Designing a minibinder against ribosomal protein L17

A phenylalanine in a loop near the start of the chain marks this site on 50S ribosomal protein L17 from Armatimonas. The rest of the site is mostly helical, mixing nonpolar side chains with arginines and lysines. The binder is a helical protein of 70 residues. All structures and binding effects here are computed, and none has been measured.

Target sequence: MRHRIGGRQFGLASDARIALLKGLLRSMIIYKKIETTEARAKEIQPMVEKLVTRAKDDSVHSRRIARAAIGGKSASDEDIVKELFTVIAPNFKDRPGGYTRMAHKSVRRGDGAPVVVLEFVND

Starting binder: DEYAFELFAFFIMLMPKEEREEAEGLLERYFSPEAGDGEKERAWDEFKALVRRYLARVDRETGLPPDNNQ

Predicted structure:
């Protein structure tokens, strides 16, 4: 049996960033909004909008790619892919982009970082 | 190779067209049945470089500090 061996990693900091991004993208799909710093929301906003645009093409192949990308290893992660393809993307079928908005919420006390809510718009 | 596919898929879903097409080509090279270990390693290194360029551009556009890759 051949096992995956360590040379297939990006490096510690990049791996941690990828895990954070996956978590935030999954939370956007599950909860339809996230609360985070403005800088992080600016990073995530175009990424989540690309997911929605890609999910408009609902095929067996598209779902397999999405499951590998943002699915997890548990049964609940199939619900994330279903939600993206059957609820979120169809809601924006006739909109070419601009599926999310960002609203200021607060300033984080310790470092003064602006905190925003990033959320899907209503259609 | 499941880990590799997951990372290719993640960035293929997120990248704009030009970077996405490059990543798709690297995915095909990485998983080619004719690829030896050397070719798989080169394709992987090219993919890592592509991802780092993509994330660096995202950092510039959003004002996030670069990853502290120690």
């Amino acid at each position: 049996m051949r096992h995956r061996i360590g040379g297939r990693q990006f490096g510690l900091a990049s791996d941690a960033r990828i895990a954070l991004l996956k978590g935030l993208l999954r939370s956007m799909i599950i909860y339809k909004k996230i609360e985070t710093t403005e800088a992080r929301a600016k990073e995530i906003q175009p990424m989540v909008e690309k997911l929605v645009t890609r999910a408009k093409d609902d095929s067996v192949h598209s779902r397999r790619i999405a499951r590998a990308a943002i699915g997890g290893k548990s049964a609940s992660d199939e619900d994330i892919v279903k939600e993206l393809f059957t609820v979120i993307a169809p809601n924006f079928k006739d909109r070419p982009g601009g599926y999310t908005r960002m609203a200021h919420k607060s300033v984080r006390r310790g470092d003064g970082a602006p905190v925003v809510v990033l959320e899907f718009v209503n259609d | 190779d499941e880990y590799a596919f997951e990372l290719f898929a993640f960035f293929i879903m997120l990248m704009p067209k030009e970077e996405r097409e490059e990543a798709e080509g690297l995915l095909e090279r990485y998983f080619s049945p004719e690829a030896g270990d050397g070719e798989k390693e080169r394709a992987w290194d090219e993919f890592k470089a592509l991802v780092r360029r993509y994330l660096a551009r995202v950092d510039r556009e959003t004002g996030l500090p670069p990853d502290n890759n120690q």

Every substitution is in the binder. Each mutant is made from the best design so far and compared with it.

1. Problem: Tyr3, in the binder's first helix, rests against target Arg8 and hydrogen-bonds to target Asp15. If tyrosine 3 to arginine is introduced, what happens to binding?

Solution: Predicted binding stays put, and the starting design is kept. The arginine only grazes those two residues, while binder Ala4 picks up target Arg8. Small gains like this may offset the loss.

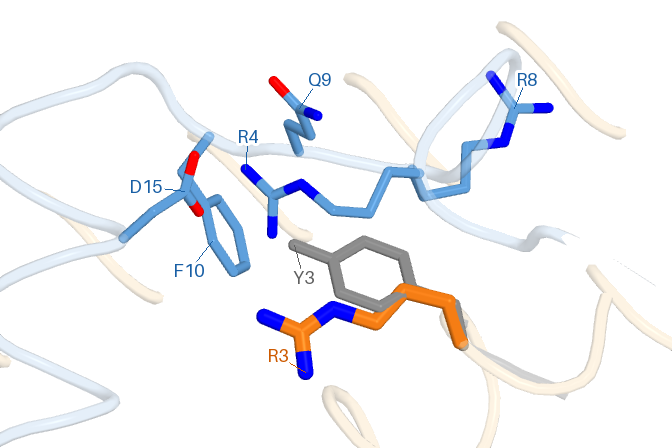
Tyrosine 3 to arginine near target Arg8 and Asp15, with the old side chain in gray, the new one in orange and target residues in blue. Each close-up shows one of several predicted models, with close polar atoms joined by dashes; the description keeps to bonds found in a majority of the models.

2. Problem: In the third helix, Trp44 lies against target Arg8 and Phe10, and Leu55 against target Arg17. Would tryptophan 44 to phenylalanine, together with leucine 55 to phenylalanine, compromise the binder's hold?

Solution: Unlikely; the hold is predicted to tighten, and both substitutions are carried forward. Phe44 just brushes target Phe10, whereas Phe55 spreads across target Arg17, Ile18 and Leu21. That wider nonpolar contact is a plausible cause, but the effects of the two changes cannot be separated.

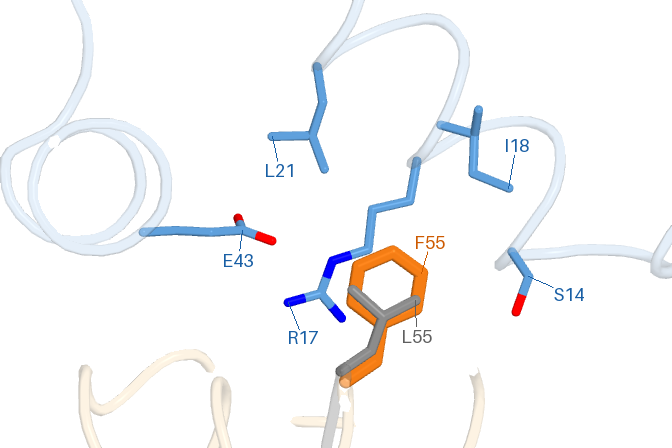
Leucine 55 to phenylalanine, with target Arg17, Ile18 and Leu21.

3. Problem: Asp59, in the third helix, forms a salt bridge with target Arg17. Does the aspartate 59 to proline mutant show enhanced affinity?

Solution: No, predicted affinity is greatly diminished. Proline hardly reaches Arg17, the binder repositions, and its Thr62 and Leu64 lose contacts with target Ala39, Lys42 and Glu43. Proline lacks a backbone amide hydrogen, so it probably distorts the helix besides removing a polar partner.

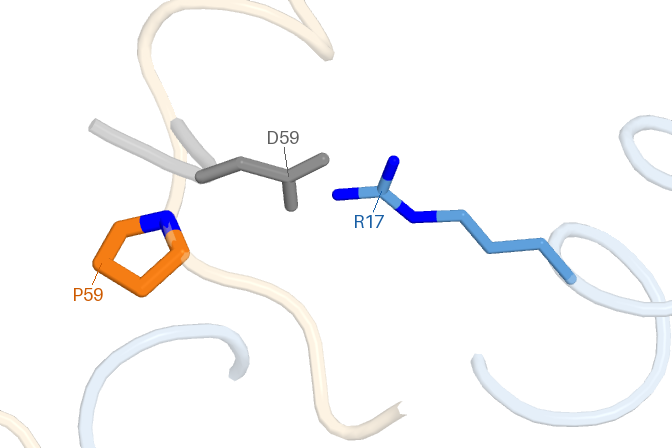
Aspartate 59 to proline, beside target Arg17.

4. Problem: The binder's own Phe10, in the first helix, sits among target Ile18, Leu21, Lys22, Leu25 and Ala69. What happens to binding with phenylalanine 10 to tryptophan?

Solution: Binding is predicted to decrease. Tryptophan keeps most of these neighbors but loses Ala69. The hollow they form may suit a single ring better than a bulkier double one.

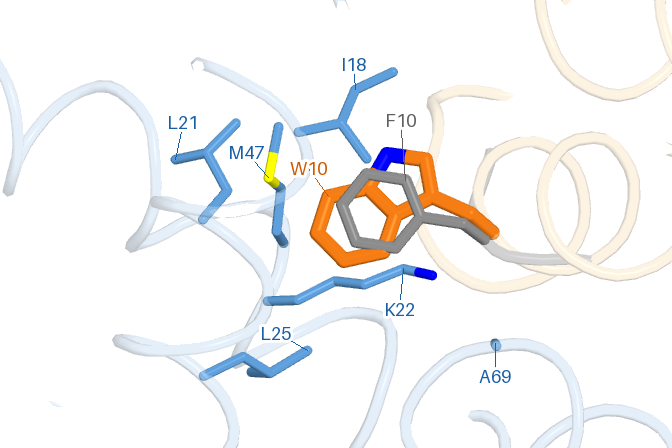
Phenylalanine 10 to tryptophan, among target Ile18, Leu21, Lys22, Leu25 and Ala69.

5. Problem: Phe55 covers target Arg17, Ile18 and Leu21. Would phenylalanine 55 to methionine compromise the hold?

Solution: Yes, the model suggests it would. Methionine touches only Arg17, as the original leucine did. A broad ring seems necessary to reach the nonpolar pair beyond it.

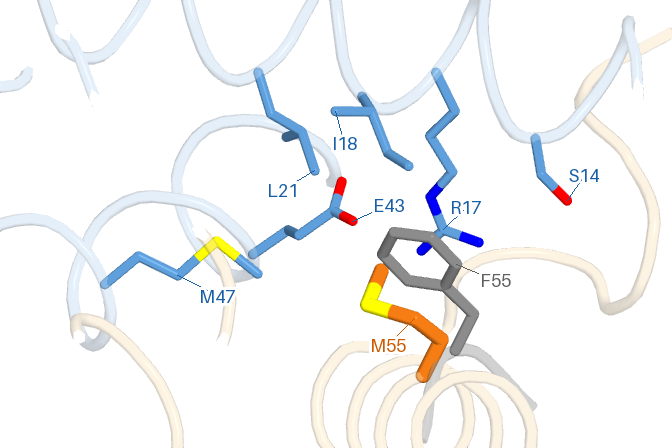
Phenylalanine 55 to methionine, with target Arg17, Ile18 and Leu21.

6. Problem: Leu14, at the end of the first helix, nestles against target Leu25 and Met47. Does the leucine 14 to arginine mutant show enhanced affinity?

Solution: No, it is predicted to be far weaker, and the complex can no longer be modelled reliably. There are no new contacts to interpret, but forcing a charge into this oily patch is probably costly.

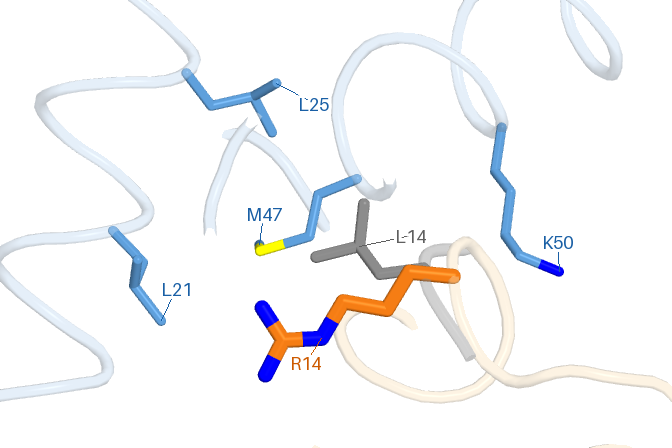
Leucine 14 to arginine, near target Leu25 and Met47.

7. Problem: Arg20, in the second helix, lies close to another positive charge, target Arg54. If arginine 20 to phenylalanine is introduced, what happens to binding?

Solution: Computed binding decreases. The ring finds no lasting partner and the binder settles differently, its Met13 leaving target Ile65 and Ala66 and its Leu14 leaving target Leu25. Those losses may outweigh any relief of repulsion, though the contacts do not explain the movement itself.

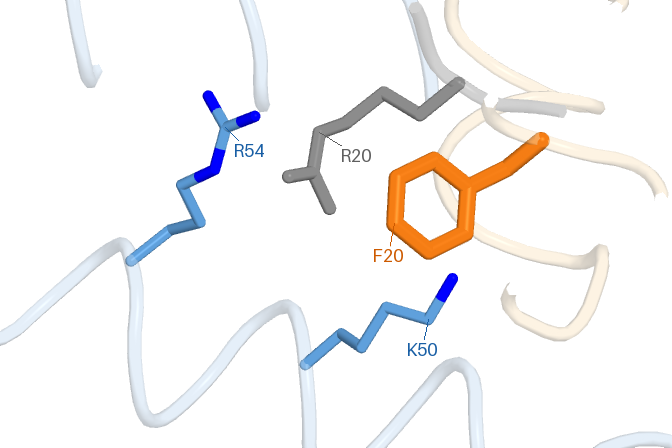
Arginine 20 to phenylalanine, near target Lys50 and Arg54.

8. Problem: Phe11, in the first helix, leans on target Ile18. Would phenylalanine 11 to leucine compromise the hold?

Solution: Yes, a looser hold is expected. Leucine keeps no consistent contact with the target, and binder Pro16 loses target Lys50. The smaller side chain probably falls short of Ile18.

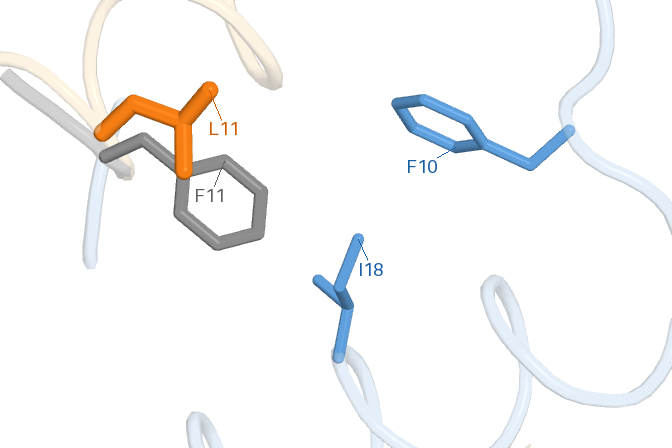
Phenylalanine 11 to leucine, with target Phe10 and Ile18.

9. Problem: In the first helix, Glu6 touches target Ala68 and Ile12 skims target Arg54. Does a mutant combining glutamate 6 to serine with isoleucine 12 to methionine show enhanced affinity?

Solution: No, predicted affinity is comparable, and neither change is kept. Serine makes only glancing contacts with target Lys22, Ala68 and Ala69, while Met12 hydrogen-bonds to Arg54 through its backbone, which needs no particular side chain. The substitutions may each matter little, or they may cancel.

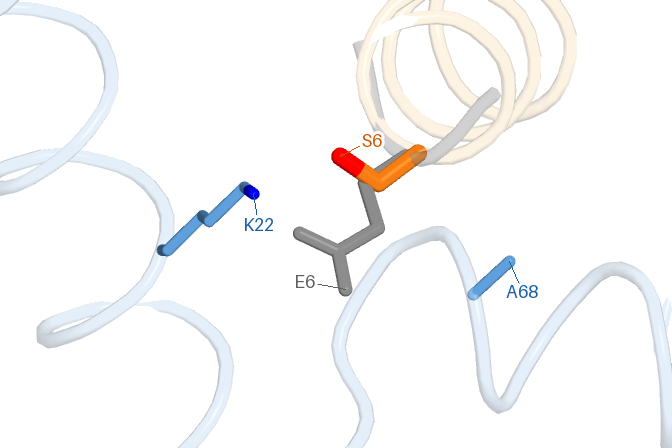
Glutamate 6 to serine, near target Lys22 and Ala68.

10. Problem: Phe11 meets the target at Ile18. What happens to binding with phenylalanine 11 to tyrosine?

Solution: Predicted binding decreases sharply, and no trustworthy bound arrangement emerges. Tyrosine adds only a hydroxyl group, which suggests that this spot lacks either room or a hydrogen-bonding partner for it.

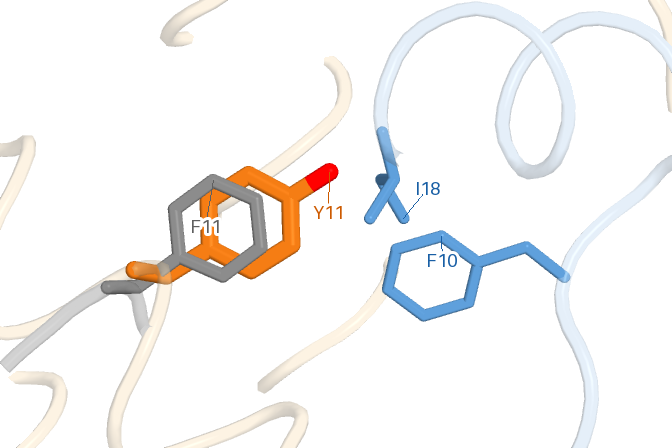
Phenylalanine 11 to tyrosine, with target Phe10 and Ile18.

11. Problem: Gln70, the binder's terminal residue, makes fleeting contact with target Ala13. Would glutamine 70 to leucine compromise the hold?

Solution: Unlikely; the modelled hold stays about the same, so glutamine remains. Leucine finds no regular partner on the target, as one might expect at the tip of a loose tail.

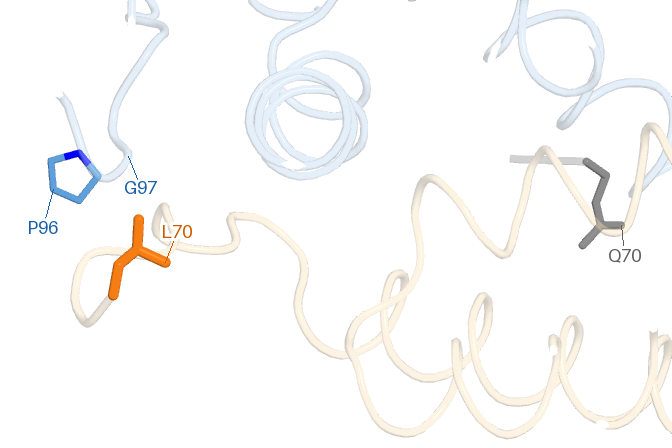
Glutamine 70 to leucine, with the old binder laid onto the new pose and target Pro96 and Gly97 drawn.

12. Problem: Ala9, in the first helix, fits against target Ile65, Ala68 and Ala69. Does the alanine 9 to glutamine mutant show enhanced affinity?

Solution: No, it is predicted to be comparable, and alanine stays. Glutamine retains Ile65 and Ala68, while binder Met13 trades target Arg54, Ile65 and Ala66 for Met47 and a backbone hydrogen bond with Lys50. The interface seems to absorb the larger residue by exchanging contacts.

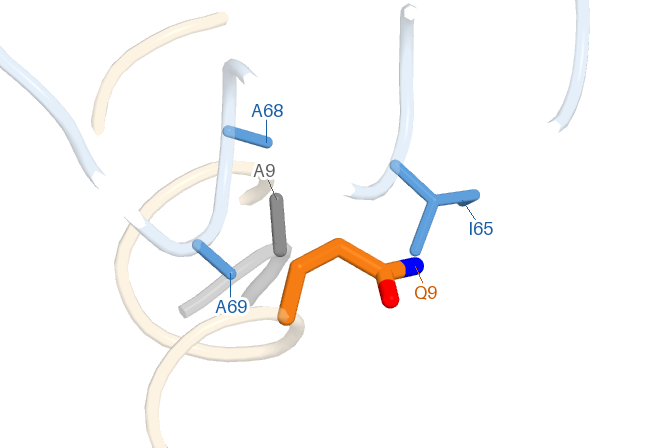
Alanine 9 to glutamine, against target Ile65, Ala68 and Ala69.

13. Problem: Phe55 spans target Arg17, Ile18 and Leu21. If phenylalanine 55 to glutamate is introduced, what happens to binding?

Solution: Binding is expected to decrease. Glutamate hydrogen-bonds to target Ser14 and touches Arg17, but gives up Ile18 and Leu21. The binder also moves, drawing its Ala9 away from target Ala68 and Ala69. As with methionine, losing the nonpolar contacts is the likely cost, and a hydrogen bond does not appear to repay it.

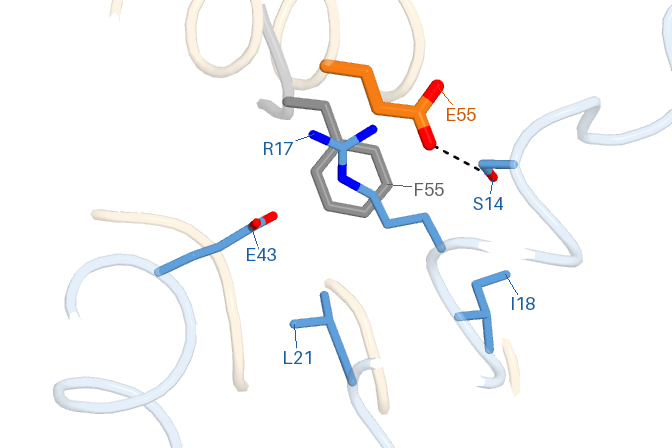
Phenylalanine 55 to glutamate, with target Ser14, Arg17, Ile18 and Leu21.

14. Problem: Asp59 pairs its negative charge with target Arg17. Would aspartate 59 to asparagine compromise the hold?

Solution: Unlikely; a tighter hold is predicted, and this mutant becomes the best design so far. Asparagine hydrogen-bonds to Arg17, binder Asp67 now supplies a salt bridge to that arginine, and binder Leu64 gains target Arg40. Unlike proline, asparagine keeps a polar link and a normal backbone, and its neutrality may let the acidic tail approach.

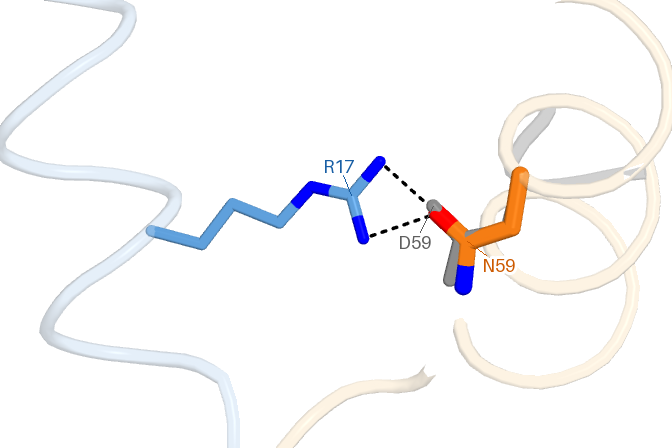
Aspartate 59 to asparagine, beside target Arg17.

15. Problem: The ring of Phe11 rests on target Ile18. Does the phenylalanine 11 to methionine mutant show enhanced affinity?

Solution: No, computed affinity is diminished. Methionine fails to stay in touch with the target, and contacts gained by binder Tyr30 and Phe44 with target Arg8 do not compensate. Together with the leucine and tyrosine mutants, this points to a need for a rigid, wholly nonpolar ring.

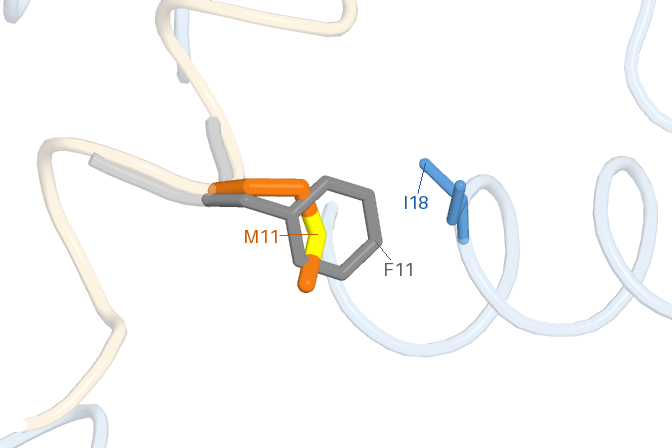
Phenylalanine 11 to methionine, near target Ile18.

16. Problem: Leu14 sits against target Leu25 and Met47. What happens to binding with leucine 14 to isoleucine?

Solution: Predicted binding increases, and the substitution joins the best design so far. Isoleucine keeps Met47 and exchanges Leu25 for target Leu51, while binder Phe44 moves from target Phe10 to Arg8. Unlike arginine, isoleucine preserves the oily character of the patch. Its branching may fit better, although the contacts alone do not show why.

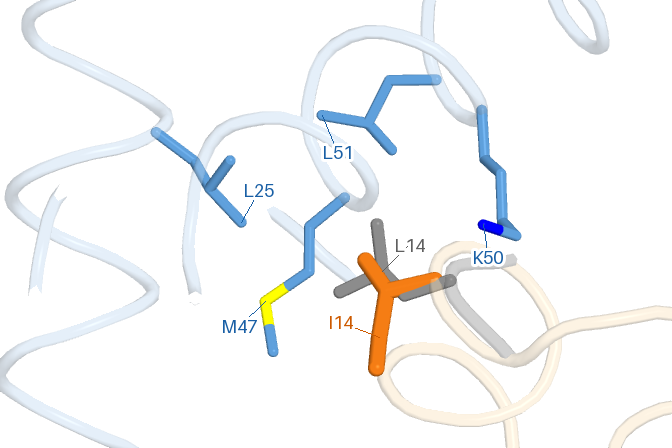
Leucine 14 to isoleucine, with target Leu25, Met47 and Leu51.

17. Problem: In the third helix, Asp37 brushes target Ile5 and Tyr54 lies against target Met47. Would aspartate 37 to tyrosine, together with tyrosine 54 to methionine, compromise the hold?

Solution: Unlikely; the predicted hold is about the same, and neither change is adopted. Tyr37 has no persistent partner on the target, and Met54 only grazes Met47. Both positions may be peripheral, though they were changed only as a pair.

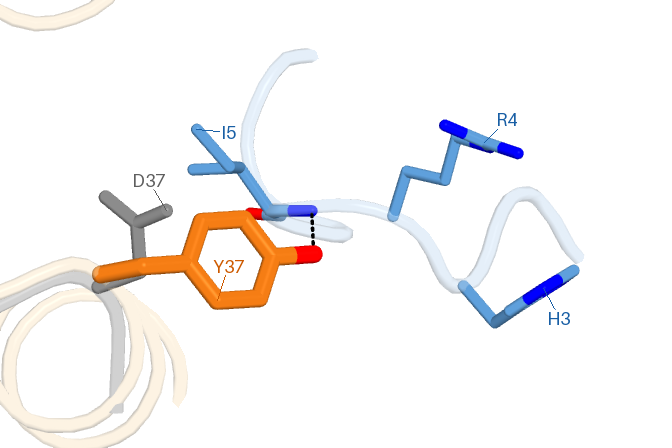
Aspartate 37 to tyrosine, near target His3, Arg4 and Ile5.

The best design overall is mutant 16, which carries leucine 14 to isoleucine, tryptophan 44 to phenylalanine, leucine 55 to phenylalanine and aspartate 59 to asparagine. It is predicted to bind far better than the starting design, and its interface is modelled with confidence.

Final binder: DEYAFELFAFFIMIMPKEEREEAEGLLERYFSPEAGDGEKERAFDEFKALVRRYFARVNRETGLPPDNNQ

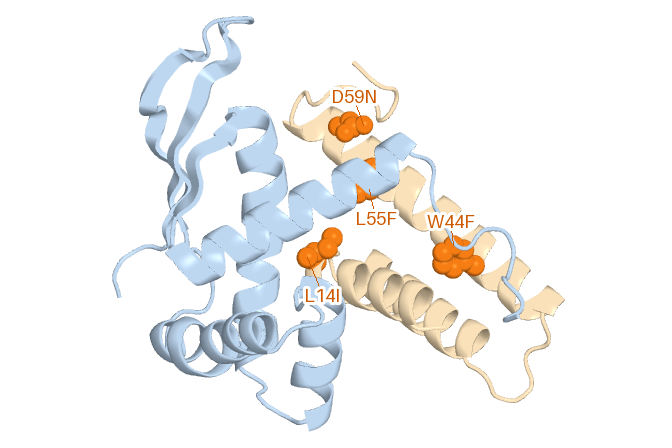
The whole final complex, with the target in pale blue, the binder in pale orange and the side chains that differ from the start as orange spheres.

What does this target want from a binder? The predictions favor closely fitted nonpolar side chains on the first and third helices. They favor phenylalanine at binder positions 10, 11 and 55, all converging on target Ile18, and isoleucine at position 14, against target Met47 and Leu51. At target Arg17, they favor a neutral hydrogen-bonding residue at binder position 59, with Asp67 providing the countercharge. Binder Met13, lying across target Leu51, Arg54, Ile65, Ala66 and Ala69, and binder Phe47, Lys48 and Val51, around target Phe10, also build the modelled interface, though none was varied.

The predictions disfavor a charge at binder position 14, proline at 59, tryptophan at 10, and tyrosine, leucine or methionine at 11. They also argue against giving up the ring at 55 or replacing Arg20 with phenylalanine, despite the like charge beside it. The changes tried at binder positions 3, 6, 9, 12, 37, 54 and 70, some only in pairs, make little predicted difference.